Side-chain changes in a nanobody designed against a YcgL domain-containing protein

The target was a YcgL domain-containing protein from a Halieaceae bacterium.

Target sequence: MSECEPIEVDIYKTARRAETFLFVPAGVSPDAWPDGLADTFSPAERVMGLTLTAQQPLAAQPATEVMAAIKERGYFLQLPPNPISAVSPEESAEC

Starting nanobody, numbered sequentially along the chain: DVQLVESGGGLVQAGGSLGLSCAASGTIDSDAVMGWYRQAPGKQREMVATSLSPNLIIYADSAKGRFTISRDNAKNTVYLQMNSLKPEDTAVYYCNYKVFYSDGTSENYWGQGTQVTVSS

Modelled complex:
Amino acid sequence: MSECEPIEVDIYKTARRAETFLFVPAGVSPDAWPDGLADTFSPAERVMGLTLTAQQPLAAQPATEVMAAIKERGYFLQLPPNPISAVSPEESAEC
Amino acid sequence: DVQLVESGGGLVQAGGSLGLSCAASGTIDSDAVMGWYRQAPGKQREMVATSLSPNLIIYADSAKGRFTISRDNAKNTVYLQMNSLKPEDTAVYYCNYKVFYSDGTSENYWGQGTQVTVSS
């Protein structure tokens, strides 16, 4: 398997949505977010930076899914964990 | 206003364990971000562990596998269990509580700090 390169990210939170976090590449300001995302996630505050690796435990999905989303569309919106767990987790040990 | 009180610090030999606690006074939003930071002499304050939510926890590389953060929202308390302590863990440890308000503002609350000293 190919090795995943770490991504430097900023994590944002809004008081409007409990347990909901937005991951964006480090240094990407809210001015650059897509309009629909800004409407959903405003007002937003930066919580912390993180070096995101494939092994980073996350609440609802593998870090590799978050990393792929950031590469593909420039952000990942993490919603509160899905109570249904029928999806197979076989890919969780990658990289 | 929120006031934070750390406890549990002290002197311990290398390889030992300490448990830190931080109790918050006042009303706390259960959706708050809670964490532990430390500052050694001559160094910048660094994150040790952050609980973004009960299920989303970030550890610094130096803490991973040795330290465990936990929170008890009913008691407005955050804990840091430190195992396999090393002399380089010697620092003042601060708890941090970040609250986010619906008007788009946020506040950071810091404790006074508790000294942890690990002798070799």
């Amino acid at each position: 398997m190919s090795e995943c390169e770490p991504i430097e990210v900023d994590i944002y939170k809004t008081a409007r949505r409990a347990e909901t976090f937005l991951f964006v590449p480090a240094g990407v300001s809210p001015d650059a977010w897509p309009d629909g995302l800004a409407d959903t996630f405003s007002p937003a505050e930066r919580v912390m930076g993180l070096t995101l690796t494939a092994q980073q435990p996350l609440a609802a999905q593998p870090a590799t899914e978050v990393m792929a989303a950031i590469k593909e569309r420039g952000y990942f919106l993490q919603l509160p964990p899905n109570p249904i767990s029928a999806v197979s987790p076989e890919e969780s040990a990658e990289c | 206003d929120v006031q934070l009180v750390e406890s549990g610090g002290g002197l311990v030999q290398a390889g030992g364990s300490l448990g830190l606690s931080c109790a918050a006074s006042g009303t706390i939003d259960s959706d708050a971000v809670m964490g532990w930071y430390r500052q050694a002499p001559g160094k910048q304050r660094e994150m040790v562990a952050t609980s973004l939510s009960p299920n989303l926890i970030i550890y610094a590389d130096s803490a991973k596998g040795r330290f465990t953060i936990s929170r008890d929202n009913a008691k407005n308390t955050v804990y840091l269990q430190m195992n396999s302590l090393k002399p380089e863990d010697t620092a003042v440890y601060y708890c941090n509580y970040k609250v986010f308000y619906s008007d788009g503002t946020s506040e950071n609350y810091w404790g006074q700090g508790t000294q942890v000293t690990v002798s070799s």

None of these binders was made or assayed, so every structure and every effect on binding is a prediction.

The first candidate, p.Asp31Glu + p.Val33Pro + p.Leu52Ile + p.Ile58Asn, was expected to hurt binding badly relative to the starting template. In the template's CDR1, Asp31 formed a salt bridge with target Lys13 and Val33 rested on target Val47. In CDR2, Leu52 lay against target Ile11, Phe21, Val47 and Met48, and Ile58 against target Met48 and Leu50. The candidate could not be placed reliably, so no single change could be blamed.

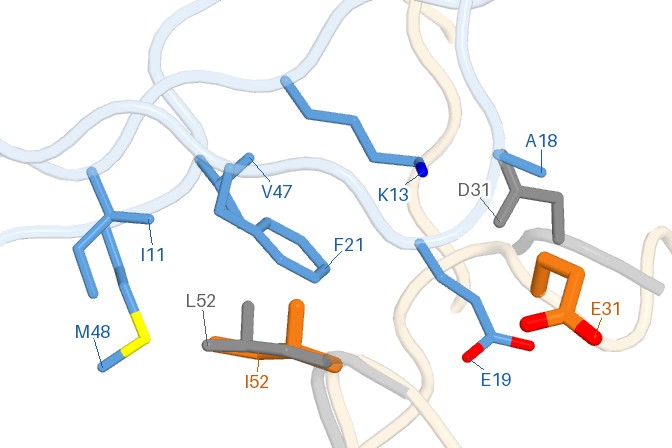
Changes p.Asp31Glu + p.Leu52Ile, laid onto the template's pose near target Lys13, Phe21 and Met48, with old side chains gray, new ones orange and target residues blue. The close-ups each come from a single predicted structure, whose polar contacts are dashed; only those that persist from model to model count as bonds in the text.

The CDR2 pair p.Leu52Ile + p.Ser53Leu was also expected to hurt severely, and again no trustworthy pose emerged. Isoleucine branches closer to the backbone than leucine and may have fitted poorly among target Ile11, Phe21, Val47 and Met48. Alternatively, leucine may have been too bulky where Ser53 had met target Phe21.

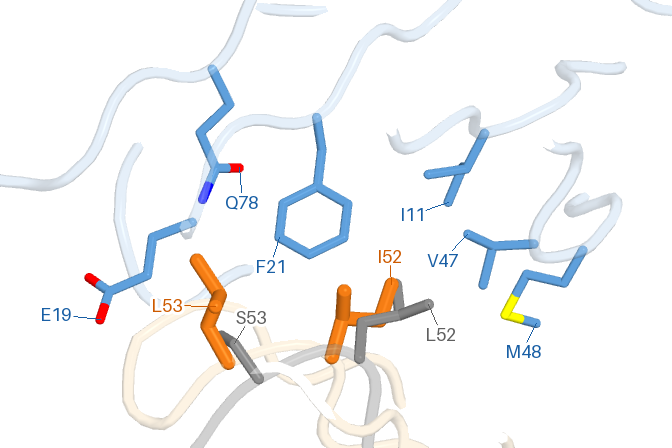
Changes p.Leu52Ile + p.Ser53Leu near target Ile11, Phe21, Val47 and Met48.

With p.Thr50Leu + p.Leu56Thr, both in CDR2, the expected effect was to hurt binding. The binder's residue 50 touched target Met48 before and after. Leu56 had covered target Phe21 and Leu58, whereas threonine hydrogen-bonded to target Gln78 instead. Further hydrogen bonds appeared elsewhere, but apparently did not repay the lost hydrophobic contact.

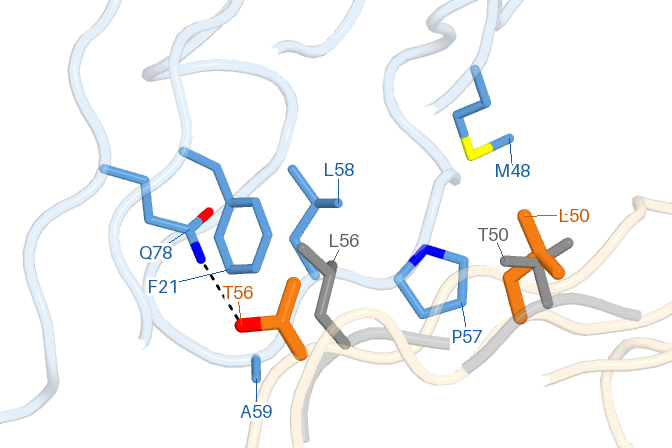
Changes p.Thr50Leu + p.Leu56Thr near target Phe21, Met48, Leu58 and Gln78.

Next came p.Asp31Trp + p.Tyr101Phe, in CDR1 and CDR3, which was expected to hurt. Tryptophan leaned on target Lys13 and Ala18, but gave up aspartate's salt bridge to Lys13 and its hydrogen bond to the backbone of target Glu19. Either ring at binder position 101 only grazed target Ala15, leaving the lost polar contacts as the likelier cause.

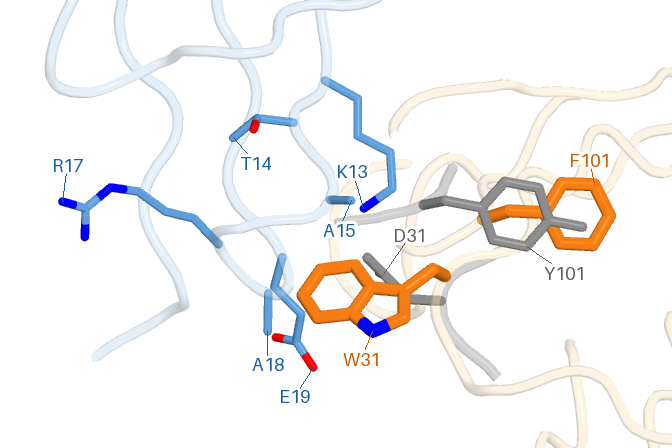
Changes p.Asp31Trp + p.Tyr101Phe near target Lys13, Ala15, Ala18 and Glu19.

The candidate p.Ile57Leu + p.Lys98Trp was expected to help, and it became the template. In CDR2, residue 57 remained only marginally in touch with target Gln56 and Pro57. In CDR3, Lys98 had hardly reached target Val47, while tryptophan spread across the target strand at Glu45, Arg46 and Val47. That added coverage probably explained the gain, although the binder's Val33 lost contact with Val47.

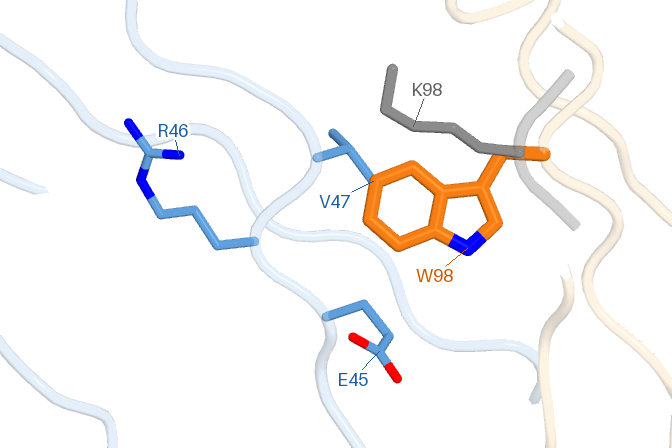
Change p.Lys98Trp beside target Glu45, Arg46 and Val47.

Adding p.Val33Ile + p.Asn55Tyr was expected to help further, and both changes were carried forward. In CDR1, Val33 now rested on target Lys13, and the longer isoleucine reached target Val47 as well. In CDR2, Asn55 had only brushed target Ala59, whereas tyrosine lay against target Pro81, a favorable type of ring-to-ring contact. The binder's Ser106 also gained a hydrogen bond to target Glu45, so the credit could not be assigned to one contact.

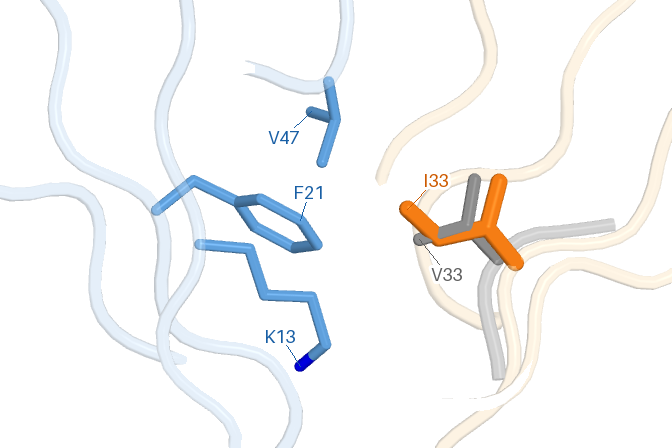
Change p.Val33Ile near target Lys13, Phe21 and Val47.

For p.Tyr55Gly + p.Ser106Thr, the expectation was that binding would be badly hurt. Glycine in CDR2 gave up the contact with target Pro81 and merely skimmed target Ala59. Threonine in CDR3 kept a hydroxyl but not serine's hydrogen bond to target Glu45. The pose shifted, suggesting that one or both contacts had helped hold the binder in place.

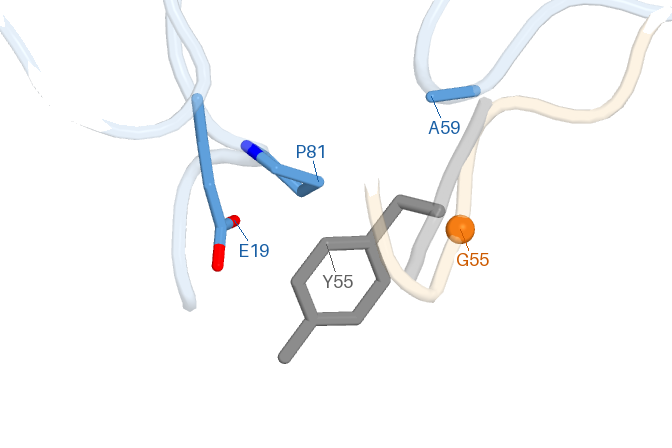
Change p.Tyr55Gly near target Glu19, Ala59 and Pro81.

The combination p.Tyr55Gly + p.Phe100Asn was likewise expected to hurt greatly. It removed the CDR2 ring at target Pro81 and the CDR3 ring that had lain against target Lys13 and Ala15. No dependable pose remained, plausibly because neither glycine nor a small polar amide could replace so much nonpolar surface.

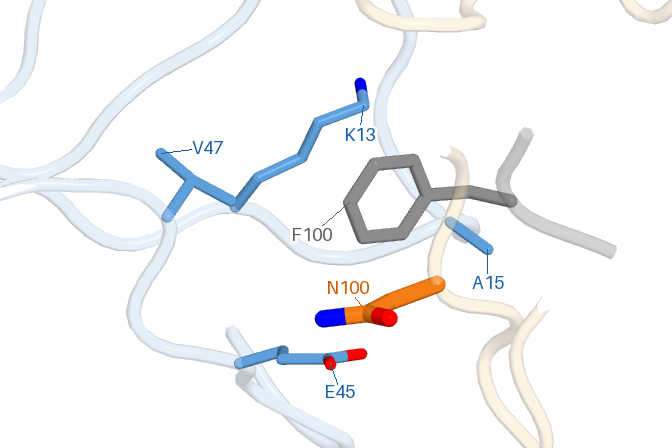
Change p.Phe100Asn, laid onto the template's pose near target Lys13, Ala15, Glu45 and Val47.

Shortening side chains in CDR1 and CDR2 with p.Asp31Ser + p.Leu52Val was expected to hurt severely. Serine had no charge to pair with target Lys13, and valine had less reach than leucine toward target Ile11, Phe21 and Met48. As with isoleucine, a beta-branched residue at position 52 coincided with an unresolved pose, though it never came as a lone change.

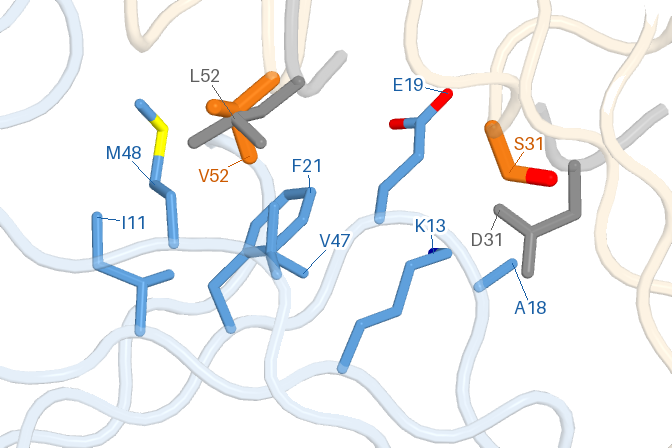
Changes p.Asp31Ser + p.Leu52Val near target Ile11, Lys13, Phe21 and Met48.

The candidate p.Asp31Gln + p.Tyr55Leu + p.Leu56Met + p.Gly104Asp was expected to hurt by a wide margin. Glutamine in CDR1 bonded to the backbone of target Glu19 but lost the Lys13 salt bridge. In CDR2, Leu55 met target Ala59 instead of Pro81, while Met56 kept target Phe21 and Leu58 and added Gln78. In CDR3, Asp104 formed a salt bridge with target Arg16, where glycine had had almost no contact. This new charge pair evidently did not offset the losses.

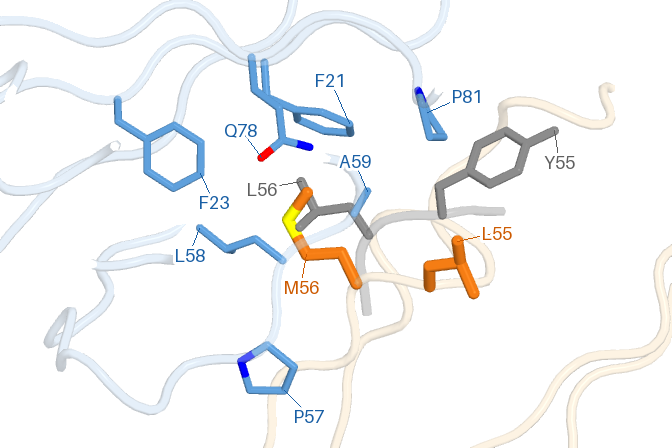
Changes p.Tyr55Leu + p.Leu56Met near target Phe21, Leu58, Ala59, Gln78 and Pro81.

Binding was also expected to be greatly hurt by p.Leu57Phe + p.Phe100Val. The CDR2 phenylalanine lost leucine's faint contact with target Gln56 and Pro57. The binder adopted a different pose, with Val100 of CDR3 against target Ala18, Glu19 and Pro80 rather than Lys13 and Ala15. The ring at position 100 may therefore have helped set the orientation.

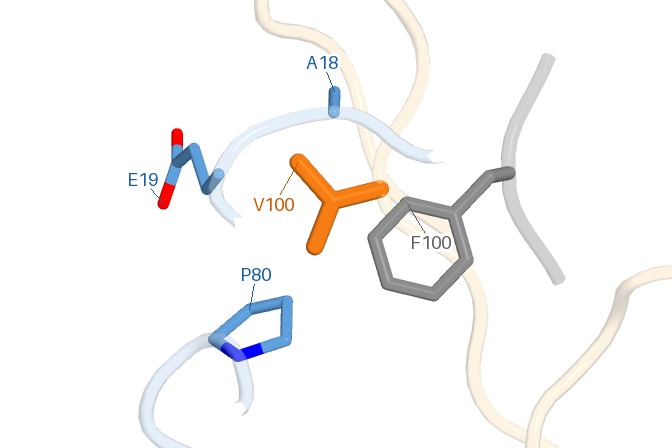
Change p.Phe100Val near target Ala18, Glu19 and Pro80, with the template laid onto the candidate's pose.

The set p.Ile28Val + p.Trp98Arg + p.Ser102Glu + p.Asn108Gln was expected to help, and all four changes entered the template. Tryptophan had covered target Glu45 and Val47, whereas arginine formed a salt bridge with Glu45 and hydrogen bonds to the backbone of target Arg46 and Val47. Its guanidinium group offers both a charge and several hydrogen-bond donors. Also in CDR3, Glu102 came lightly into contact with target Ala15, Arg16 and Pro43, and Ser106 added a backbone hydrogen bond to Glu45. Binder residues 28 (CDR1) and 108 (CDR3) made no lasting contact in either form.

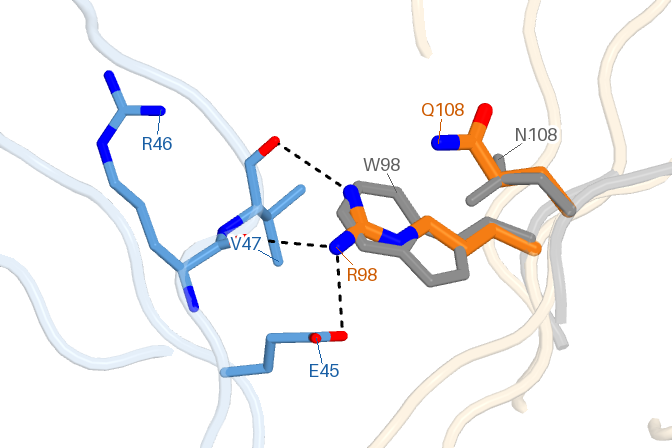
Changes p.Trp98Arg + p.Asn108Gln, shown with target Glu45, Arg46 and Val47.

Against this template, p.Ser53Asn + p.Ser106Gly was expected to hurt. Asparagine in CDR2 kept serine's contacts with target Glu19 and Phe21 and added a hydrogen bond to the Glu19 backbone. Glycine in CDR3, however, lost the hydrogen bonds to target Glu45, and the binder's Arg98 let go of target Arg46. Loosening along that strand was a plausible cause, as was Leu52 losing target Met48.

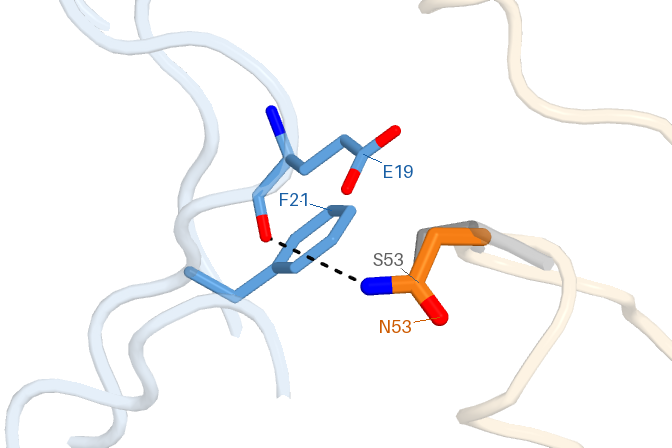
Change p.Ser53Asn beside target Glu19 and Phe21.

The chemically conservative pair p.Leu56Val + p.Arg98Lys was expected to hurt as well. Valine in CDR2 met target Gln78 instead of Phe21 and Leu58. Lysine in CDR3 kept the positive charge but scarcely reached target Glu45 and made none of arginine's backbone hydrogen bonds. Similar chemistry seemed insufficient without the same reach and shape.

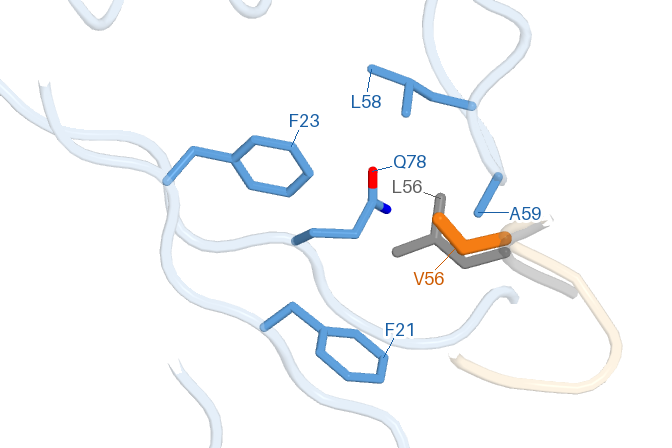
Change p.Leu56Val near target Phe21, Leu58 and Gln78.

With p.Asp29Ser + p.Arg98Trp, binding was expected to stay about the same, and the template was retained. Residue 29 in CDR1 had no stable contact either way. Tryptophan in CDR3 again covered target Glu45 and Val47, apparently making up for arginine's polar bonds. This cautioned against crediting arginine alone for the earlier gain.

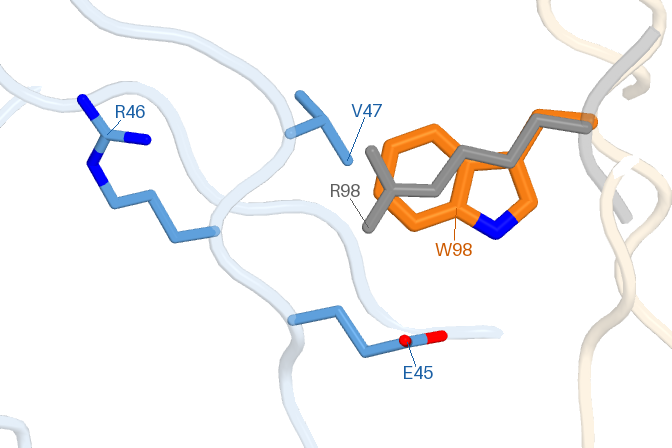
Change p.Arg98Trp beside target Glu45, Arg46 and Val47.

The candidate p.Tyr55Trp + p.Leu56Ile + p.Phe100Leu + p.Glu102Gly was expected to hurt. In CDR2, Trp55 kept target Glu19 and Pro81 and added Ala59, while Ile56 kept target Phe21 but traded Leu58 for Gln78. In CDR3, Leu100 held target Lys13 and Glu45 but lost Val47, and Gly102 lost a slight contact with target Arg16. The unchanged Arg98 also lost its salt bridge, so several small losses may have added up.

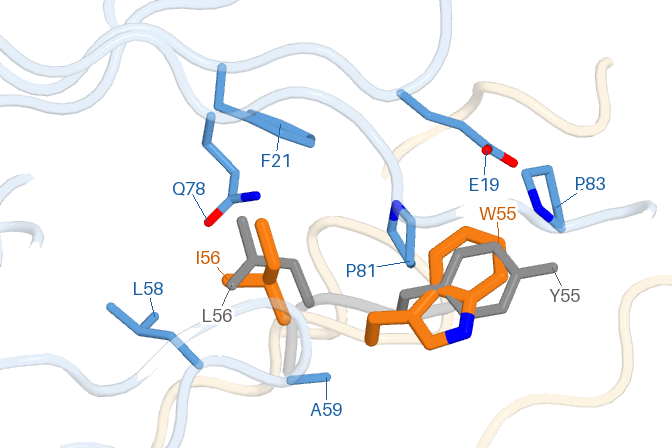
Changes p.Tyr55Trp + p.Leu56Ile near target Glu19, Phe21, Leu58, Ala59, Gln78 and Pro81.

Although it barely altered side-chain size, p.Asp31Asn + p.Ile58Leu was expected to hurt badly. Neutral asparagine in CDR1 kept target Ala18 but lost both the Lys13 salt bridge and the Glu19 backbone bond. Leucine in CDR2 kept target Leu50 but lost Met48, which also slipped away from the binder's Leu52. Charge at one position and branching at the other may both have mattered.

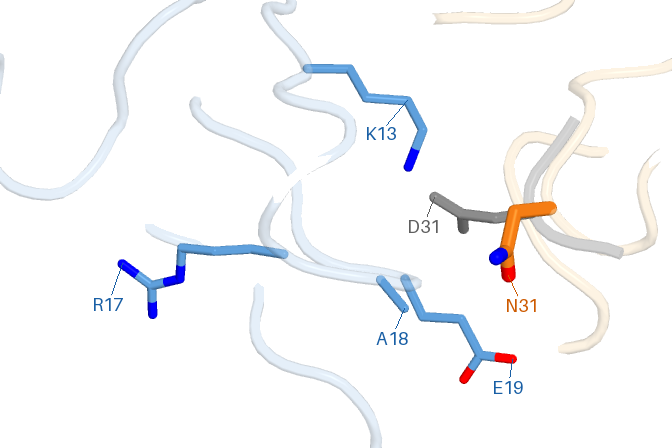
Change p.Asp31Asn near target Lys13, Ala18 and Glu19.

In CDR3, p.Arg98Phe + p.Ser106Arg was expected to hurt heavily. Arg106 replaced serine's hydrogen bonds to target Glu45 with a salt bridge, but Phe98 only grazed Glu45 and no longer engaged target Arg46 or Val47. The smaller ring apparently could not cover the strand as tryptophan had. The binder's Ile33 also lost target Lys13, and its Leu56 lost target Leu58.

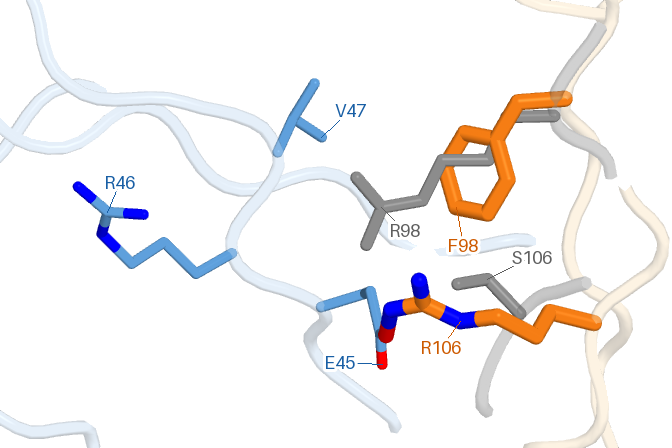
Changes p.Arg98Phe + p.Ser106Arg beside target Glu45, Arg46 and Val47.

The best design overall carried p.Ile28Val + p.Val33Ile + p.Asn55Tyr + p.Ile57Leu + p.Lys98Arg + p.Ser102Glu + p.Asn108Gln relative to the start. It was expected to bind far better than the starting nanobody, although its interface was predicted with only moderate confidence.

Final sequence: DVQLVESGGGLVQAGGSLGLSCAASGTVDSDAIMGWYRQAPGKQREMVATSLSPYLLIYADSAKGRFTISRDNAKNTVYLQMNSLKPEDTAVYYCNYRVFYEDGTSEQYWGQGTQVTVSS

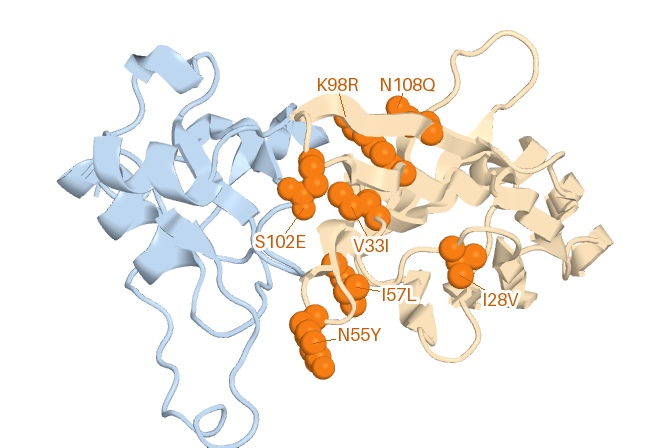
The final complex, with the target pale blue, the binder pale orange and side chains that differ from the start as orange spheres.

The predictions favored hydrophobic coverage of target Ile11, Phe21, Met48, Leu50 and Leu58 by the binder's Leu52, Leu56 and Ile58, with serine at position 53 beside them. They also favored isoleucine at 33 and phenylalanine at 100 against target Lys13 and Val47, and tyrosine at 55 against target Pro81. Among polar contacts, they favored a short acid, Asp31, paired with target Lys13, and a small hydroxyl, Ser106, bonded to target Glu45. Position 98 was best served by a long side chain able to engage the target strand from Glu45 to Val47, either arginine or tryptophan.

The predictions disfavored candidates that replaced Asp31, put beta-branched residues at 52 or 56, removed the rings at 55 or 100, or placed lysine or phenylalanine at 98. Because changes always came in groups, these preferences were inferences, but they consistently suggested that a new hydrogen bond or salt bridge was a poor trade for the contacts already holding the binder in place.